# Substitutions in a nanobody designed against a bifunctional dehydrogenase/thioesterase

The target is an actinomycete bifunctional 3-hydroxyacyl-CoA dehydrogenase/thioesterase, or possibly one domain of it: MAIDLPSVAQIRELPAVLEGRVSAREIDDNGHMNVLYYLEHNIRAADILLRAAGLDEQYRRERRLGLFTTEHHIAYYSELREGDPLTVHARVLERADKAVHMMTFLVDPQRERLSNTLEIMLVHVDLERRRAASMPEDLAAAVDDLVAVSGKLTWSAPVCGVMGIRR

The starting binder is a 121-residue nanobody: QWQLVESGGGLVQAGGSLRLSCTASGRSISYLNMGWYRQTAGNEREWVAFIDRDDETTYADSVKGRFTISRDNAKNTVYLQMNSLKPEDTAVYYCARVLLWSPKTPYVLYWGQGTPVTVSS

Predicted starting complex, target first:
Amino acid sequence: MAIDLPSVAQIRELPAVLEGRVSAREIDDNGHMNVLYYLEHNIRAADILLRAAGLDEQYRRERRLGLFTTEHHIAYYSELREGDPLTVHARVLERADKAVHMMTFLVDPQRERLSNTLEIMLVHVDLERRRAASMPEDLAAAVDDLVAVSGKLTWSAPVCGVMGIRR
Amino acid sequence: QWQLVESGGGLVQAGGSLRLSCTASGRSISYLNMGWYRQTAGNEREWVAFIDRDDETTYADSVKGRFTISRDNAKNTVYLQMNSLKPEDTAVYYCARVLLWSPKTPYVLYWGQGTPVTVSS
Repeated sequence: MAIDLPSVAQIRELPAVLEGRVSAREIDDNGHMNVLYYLEHNIRAADILLRAAGLDEQYRRERRLGLFTTEHHIAYYSELREGDPLTVHARVLERADKAVHMMTFLVDPQRERLSNTLEIMLVHVDLERRRAASMPEDLAAAVDDLVAVSGKLTWSAPVCGVMGIRR
Repeated sequence: QWQLVESGGGLVQAGGSLRLSCTASGRSISYLNMGWYRQTAGNEREWVAFIDRDDETTYADSVKGRFTISRDNAKNTVYLQMNSLKPEDTAVYYCARVLLWSPKTPYVLYWGQGTPVTVSS
């Protein structure tokens, strides 16, 4: 299966959501970052972006609404080692009334390589009833702003082809 | 949708003052991160001033003590008061809705169209 990966220059058309370095605690017995911490960096970046859009602790506590992850697809393209810098970038690909489809990109800026991707499906949920719920207008507008940022890009996100919002 | 419209630019003598305004339409700027940036020909936009959701302000070193960012929620407007202007302050000034703040790599969600400022020597 051949997937056309974006260049680092293309990915940098999106601002970095998270910047960091690989710490010693993240290294496995093979001398590179454990796959668990790739996922952790991507999830932290997604959370940072969604909190900035309005899905923060106050939203969850006061409105009793949230986002649940329903699917991940993760791909690994190059290793990172202790002390390596990293950045994580994000695209919100599509929003439906009750769902968000997004992708995060973990970049090795020292070697100018895409290190890994995480494709994410999220469902907006009523936390009391524990079922899918429509986004309030203010959250929907904030998420749509992020979809518009992604929509200005000319390159395709390397989606797996079996995830996404069903119509 | 969201629009940010800057005004108040123009020609001013060195040592003079200008006040830039950025009026938002479509949505309230209350409790939002906002900023001012500037750009000279052939260069990348550079950060000038930032105001966070709690009205805490920060400034680039080159303008600290001379420029003041403020907000009037009733008018849905962010201001940049520029005092003691220097020829080096000549640029197009942009208002920005800043989603994630960083001094080097901010996530700017929306830019205004810009208002030119020329400071003559």

Numbering is sequential along each chain and follows no antibody scheme. All structures are computed, and each effect reflects a model's assessment of the interface rather than a measurement.

The target site combines a hydrophobic patch (P15 in a loop, V17 on a strand, and helical I48, L49 and A52) with an acidic helical residue, D145. In the starting binder, CDR3 covers the patch: L99 rests on target A52, L100 on V17, I48 and A52, and Y107 on P15 and L49. Binder L109 and Y110 lie against target D145, which also forms a hydrogen bond with Y110 and a salt bridge with R27 of CDR1. Binder T105 hydrogen-bonds to target E19. Each mutant is made from, and compared with, the best design so far, called the incumbent.

(1) R27I, in CDR1, is predicted to bind much more weakly. Isoleucine cannot replace the arginine's salt bridge to target D145, and the mutant has no reliable pose. The charge pair probably helps to anchor the nanobody.

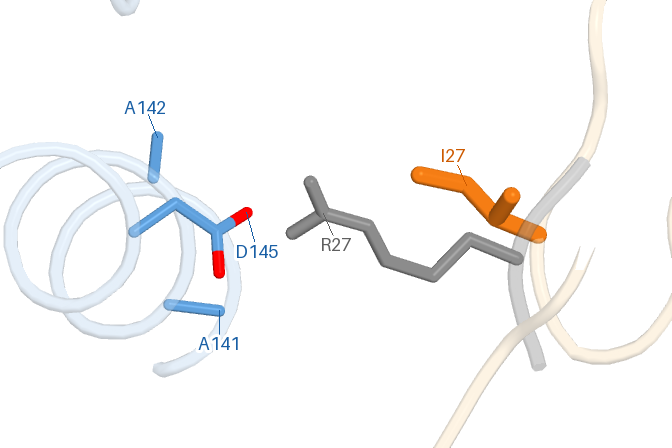
R27I beside target A141, A142 and D145, with the old side chain in gray, the new one in orange and target residues in blue. Here and below, any dashes link polar atoms that lie close in one sampled model; only those that persist from model to model count as bonds in the text.

(2) R53K in CDR2 and W101L in CDR3 together are predicted to improve binding. Neither original residue has a steady target contact. K53 only grazes target Q58, whereas L101 settles against V17, I48 and L49, suggesting that leucine fits this patch better than the bulky indole. Binder R97 gains a salt bridge to target D145 and L99 gains contact with target A53 and L146, while L100 leaves I48 and A52. Both substitutions pass into the new incumbent, with their separate contributions unresolved.

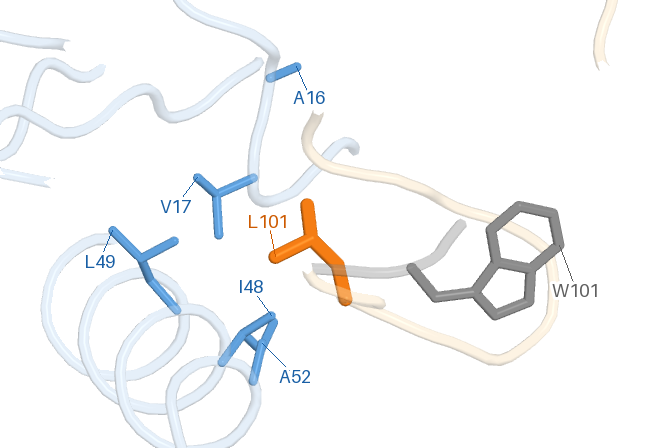
W101L near target V17, I48 and L49, with the old binder laid onto the new pose.

(3) The L101W/L109I mutant ranks lower. The restored tryptophan gives up the leucine's contacts with target V17, I48 and L49, and I109 keeps target D145 but trades L146 for V149. Among other shifts, binder L100 returns to the patch and the R97 salt bridge disappears. This partial reversal of mutant 2 suggests that position 101 influences how all of CDR3 sits.

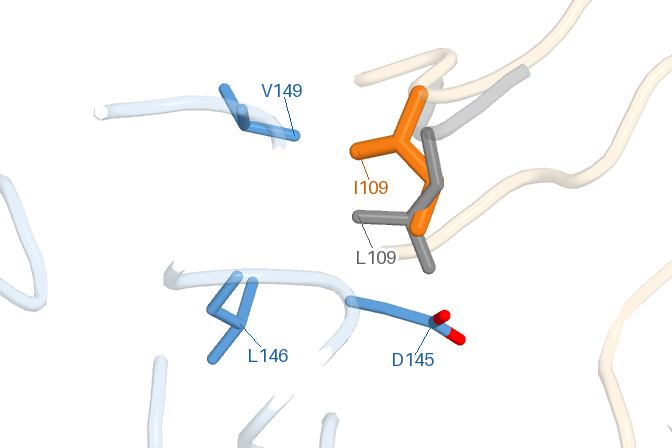
L109I with target D145, L146 and V149.

(4) Combining L109M with Y110R is predicted to destabilize the complex greatly. In the incumbent, L109 lies on target D145 and L146, and Y110 hydrogen-bonds to D145. The mutant cannot be placed with confidence, so a positive charge added near the aspartate is no guarantee of a useful salt bridge.

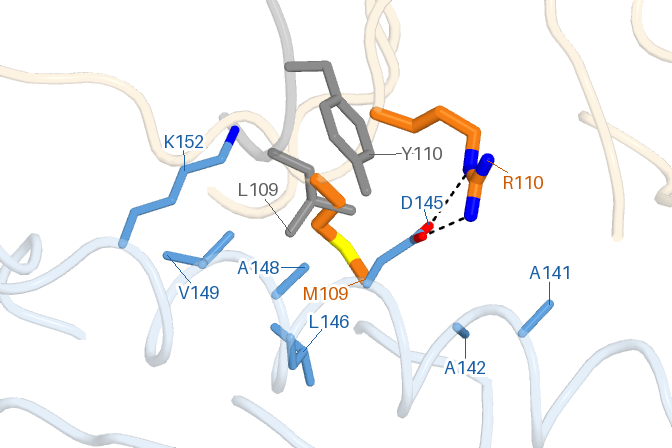
L109M and Y110R near target D145, L146, V149 and K152.

(5) R97N with Y107R is predicted to impair binding severely. The first removes a salt bridge to target D145, and the second puts a charge where an aromatic ring covers target P15, L49, L146 and V149. Either could explain why no dependable pose emerges.

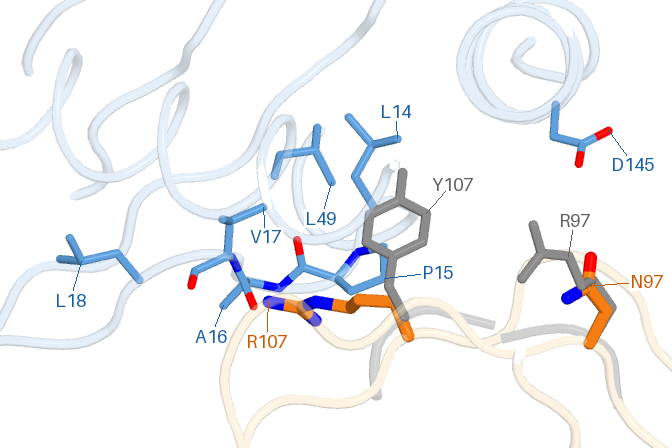
Y107R and R97N with target P15, V17, L49 and D145, the mutant laid onto the incumbent's pose.

(6) Weaker binding is predicted for L101Q with L109T. Q101 makes no stable contact where leucine meets target V17, I48 and L49, and T109 touches target D145 and V149 but not L146. Binder L99 also loses target A53. Both new side chains are polar and probably suit these nonpolar surfaces less well.

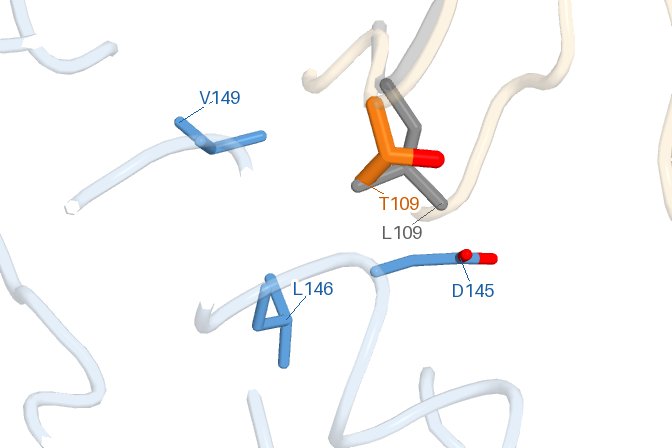
L109T beside target D145, L146 and V149.

(7) The R97N/L109I mutant ranks far lower. It lacks the arginine at 97 that pairs with target D145, reshapes the side chain next to target L146, and has no well-defined pose. Because mutant 3 still docks with I109, suspicion falls on the short, neutral asparagine or on the combination.

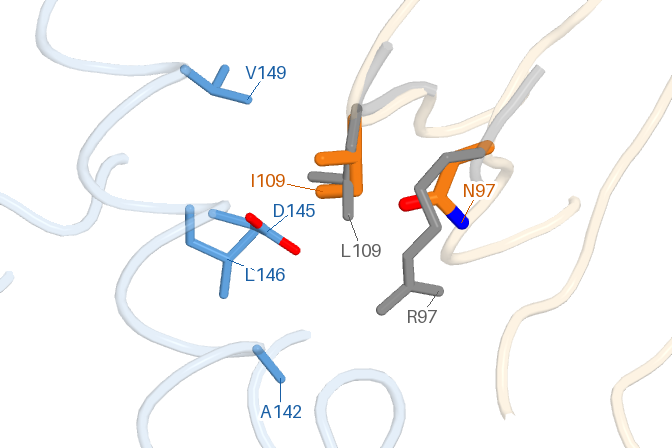
L109I and R97N near target A142, D145, L146 and V149.

(8) R97F alone is predicted to be harmful. The phenyl ring only brushes target D145, where arginine forms a salt bridge. This single substitution supports the inference that a positive charge serves this position better than nonpolar bulk.

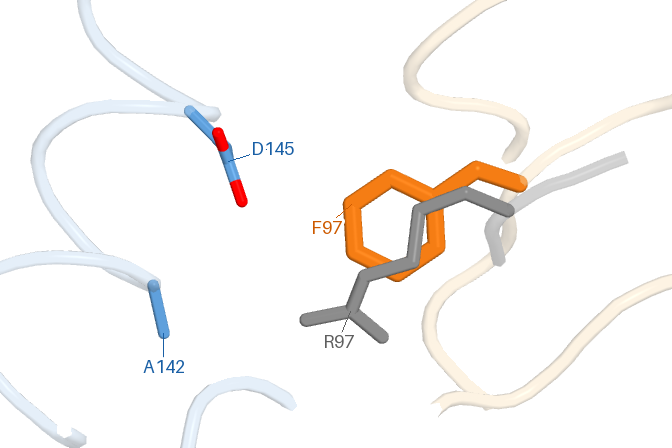
R97F with target A142 and D145.

(9) R27Y with Y107F is predicted to bind far more weakly. The R27 salt bridge to target D145 is removed, along with the hydroxyl of the ring lying on target P15, L49, L146 and V149, and the pose becomes uncertain. Judging from mutant 1, losing R27 may be enough, so little can be concluded about F107.

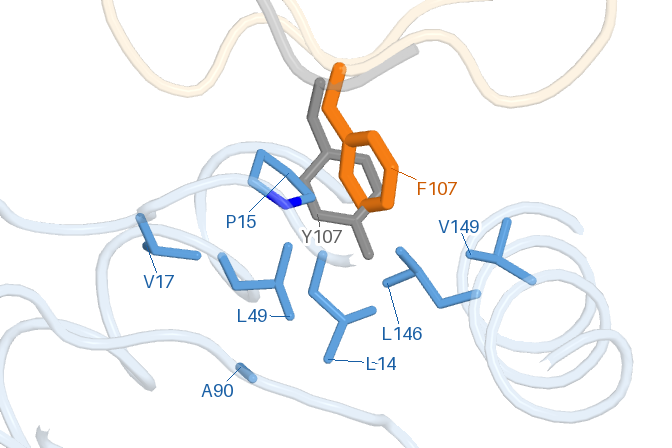
Y107F among target P15, V17, L49, A90, L146 and V149.

(10) Pairing R97F with L101Y is predicted to destabilize the complex sharply. No reliable pose remains, and the drop exceeds that of R97F alone. Tyrosine, like tryptophan, may be too large for the space that L101 occupies against target V17, I48 and L49.

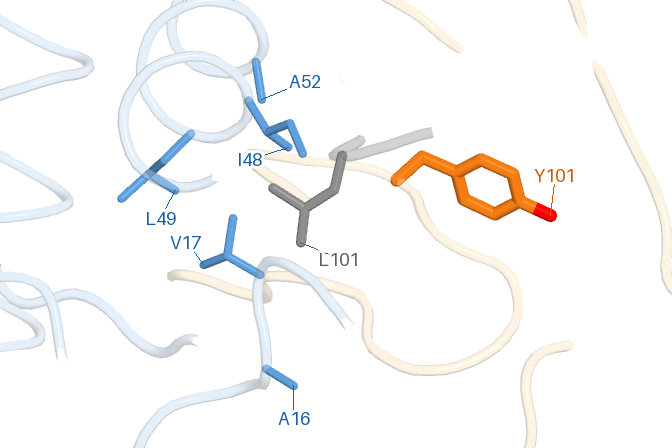
L101Y near target V17, I48 and L49, with the mutant superimposed on the incumbent's pose.

(11) P106A with Y110F, both in CDR3, is predicted to bind more tightly. A106 lightly touches target P15, whereas the proline has no steady contact. F110 still lies against target D145 but gives up the hydrogen bond. Binder Y107 gains a hydrogen bond to the backbone of target A90, perhaps because removing the neighboring proline lets the loop adjust. Neither substitution is tested alone, and both enter the incumbent.

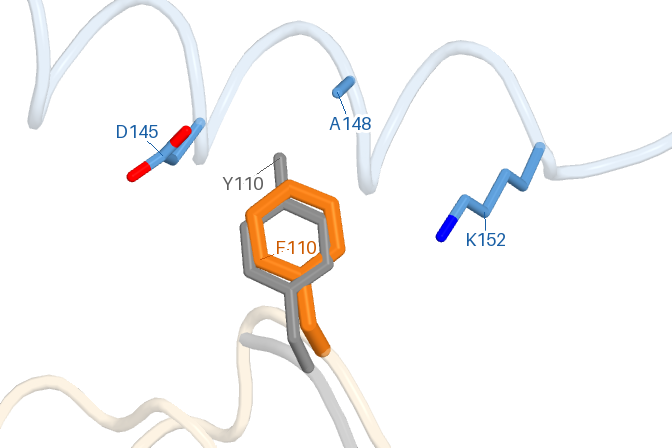
Y110F beside target D145, A148 and K152.

(12) Y107V ranks far below the incumbent. Tyrosine spans target P15, V17, L49, L146 and V149 and bonds to the A90 backbone, while valine reaches only P15. Hydrophobicity alone seems insufficient here without the ring's reach, and possibly its hydroxyl.

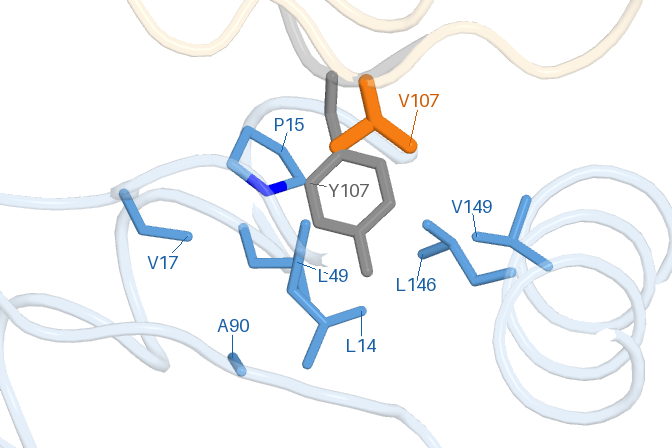
Y107V among target P15, V17, L49, A90, L146 and V149.

(13) Y107R with L109T is predicted to be very harmful. The tyrosine's broad contact is replaced by a charged side chain, the leucine on target D145, L146 and V149 by a small polar one, and the binder has no trustworthy placement. Mutant 6 keeps a pose with T109, making R107 the likelier cause.

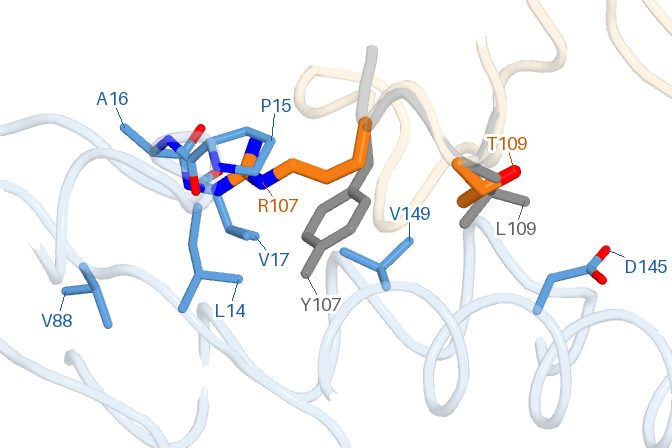
Y107R and L109T with target P15, V17, D145 and V149, the mutant laid onto the incumbent's pose.

(14) For L99G with L101P, predicted binding is much weaker. In the incumbent, L99 covers target A52, A53 and L146, and L101 covers V17 and I48. Glycine has no side chain to pack and proline constrains the backbone, so the unresolved pose may reflect both lost contact and an altered loop.

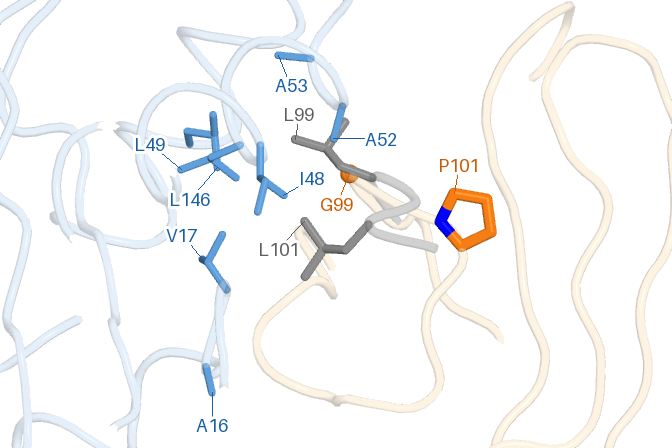
L99G and L101P near target V17, I48, A52, A53 and L146, with the mutant overlaid on the incumbent's pose.

(15) The L99M/L109K mutant is predicted to impair binding greatly. It yields no credible pose from which to assign blame. Methionine keeps position 99 nonpolar opposite target A52 and A53, while lysine, although close to target D145, would also bring its charge next to L146 and V149.

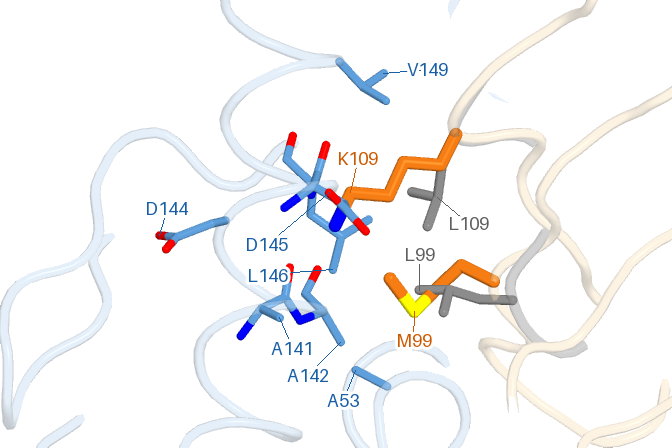
L109K and L99M with target A53, D145, L146 and V149, the mutant laid onto the incumbent's pose.

(16) L99Y with L101W ranks much lower. Two large aromatics replace the leucines lying on target V17, I48, A52, A53 and L146, and the mutant does not dock convincingly. Crowding is a plausible reason, consistent with the other aromatic variants at 101.

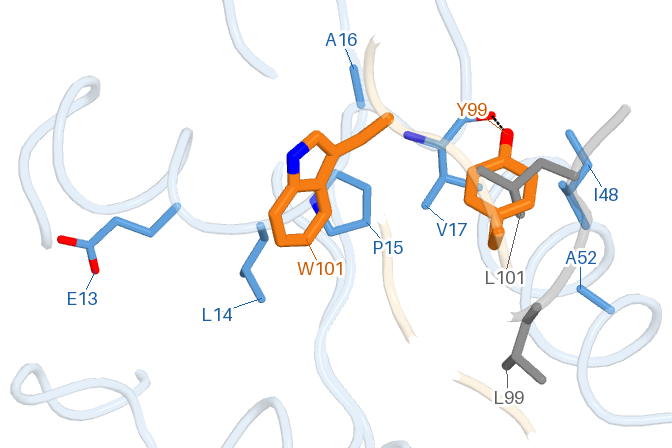
L99Y and W101, from L101W, near target P15, V17, I48 and A52.

(17) N33Q, in CDR1, is predicted to stabilize the complex. Asparagine has no consistent target contact, whereas glutamine hydrogen-bonds to the backbone of target A52. One extra methylene probably brings the same amide group within reach, and the substitution is kept.

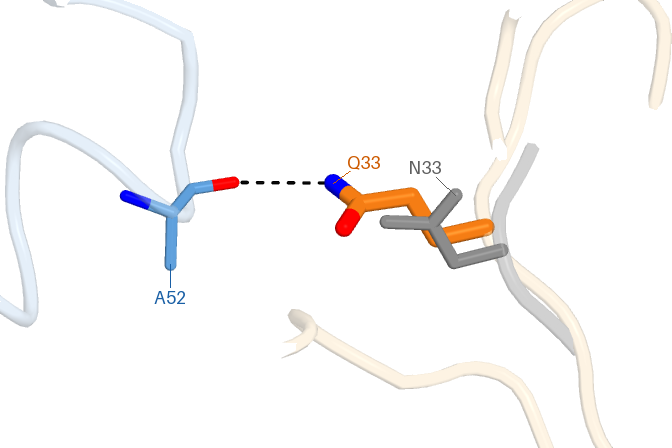
N33Q with target A52.

Mutant 17 is the best design overall and ranks far above the start, with a confidently predicted interface. It carries N33Q, R53K, W101L, P106A and Y110F: QWQLVESGGGLVQAGGSLRLSCTASGRSISYLQMGWYRQTAGNEREWVAFIDKDDETTYADSVKGRFTISRDNAKNTVYLQMNSLKPEDTAVYYCARVLLLSPKTAYVLFWGQGTPVTVSS

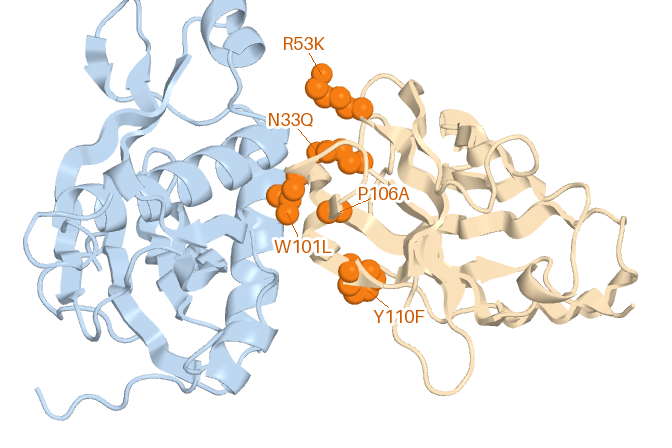
The final complex, with the target in pale blue, the binder in pale orange and side chains that differ from the start as orange spheres.

The predictions favor a binder that pairs target D145 with arginines at 27 and 97 and covers the adjacent hydrophobic surface with CDR3. Position 107 is best served by tyrosine, which spans target P15, V17, L49 and L146 and bonds to the A90 backbone. Leucine is preferred at 99 (on target A52, A53 and L146), 101 (on V17, I48 and L49) and 109 (on D145, L146 and V149), although this evidence comes entirely from double mutants. Glutamine at 33 adds a hydrogen bond to the target backbone, while the hydroxyl at 110 appears dispensable, at least alongside A106. The predictions argue against removing either arginine, placing a small or charged residue at 107, or exchanging the three leucines for polar, charged, aromatic or backbone-altering residues.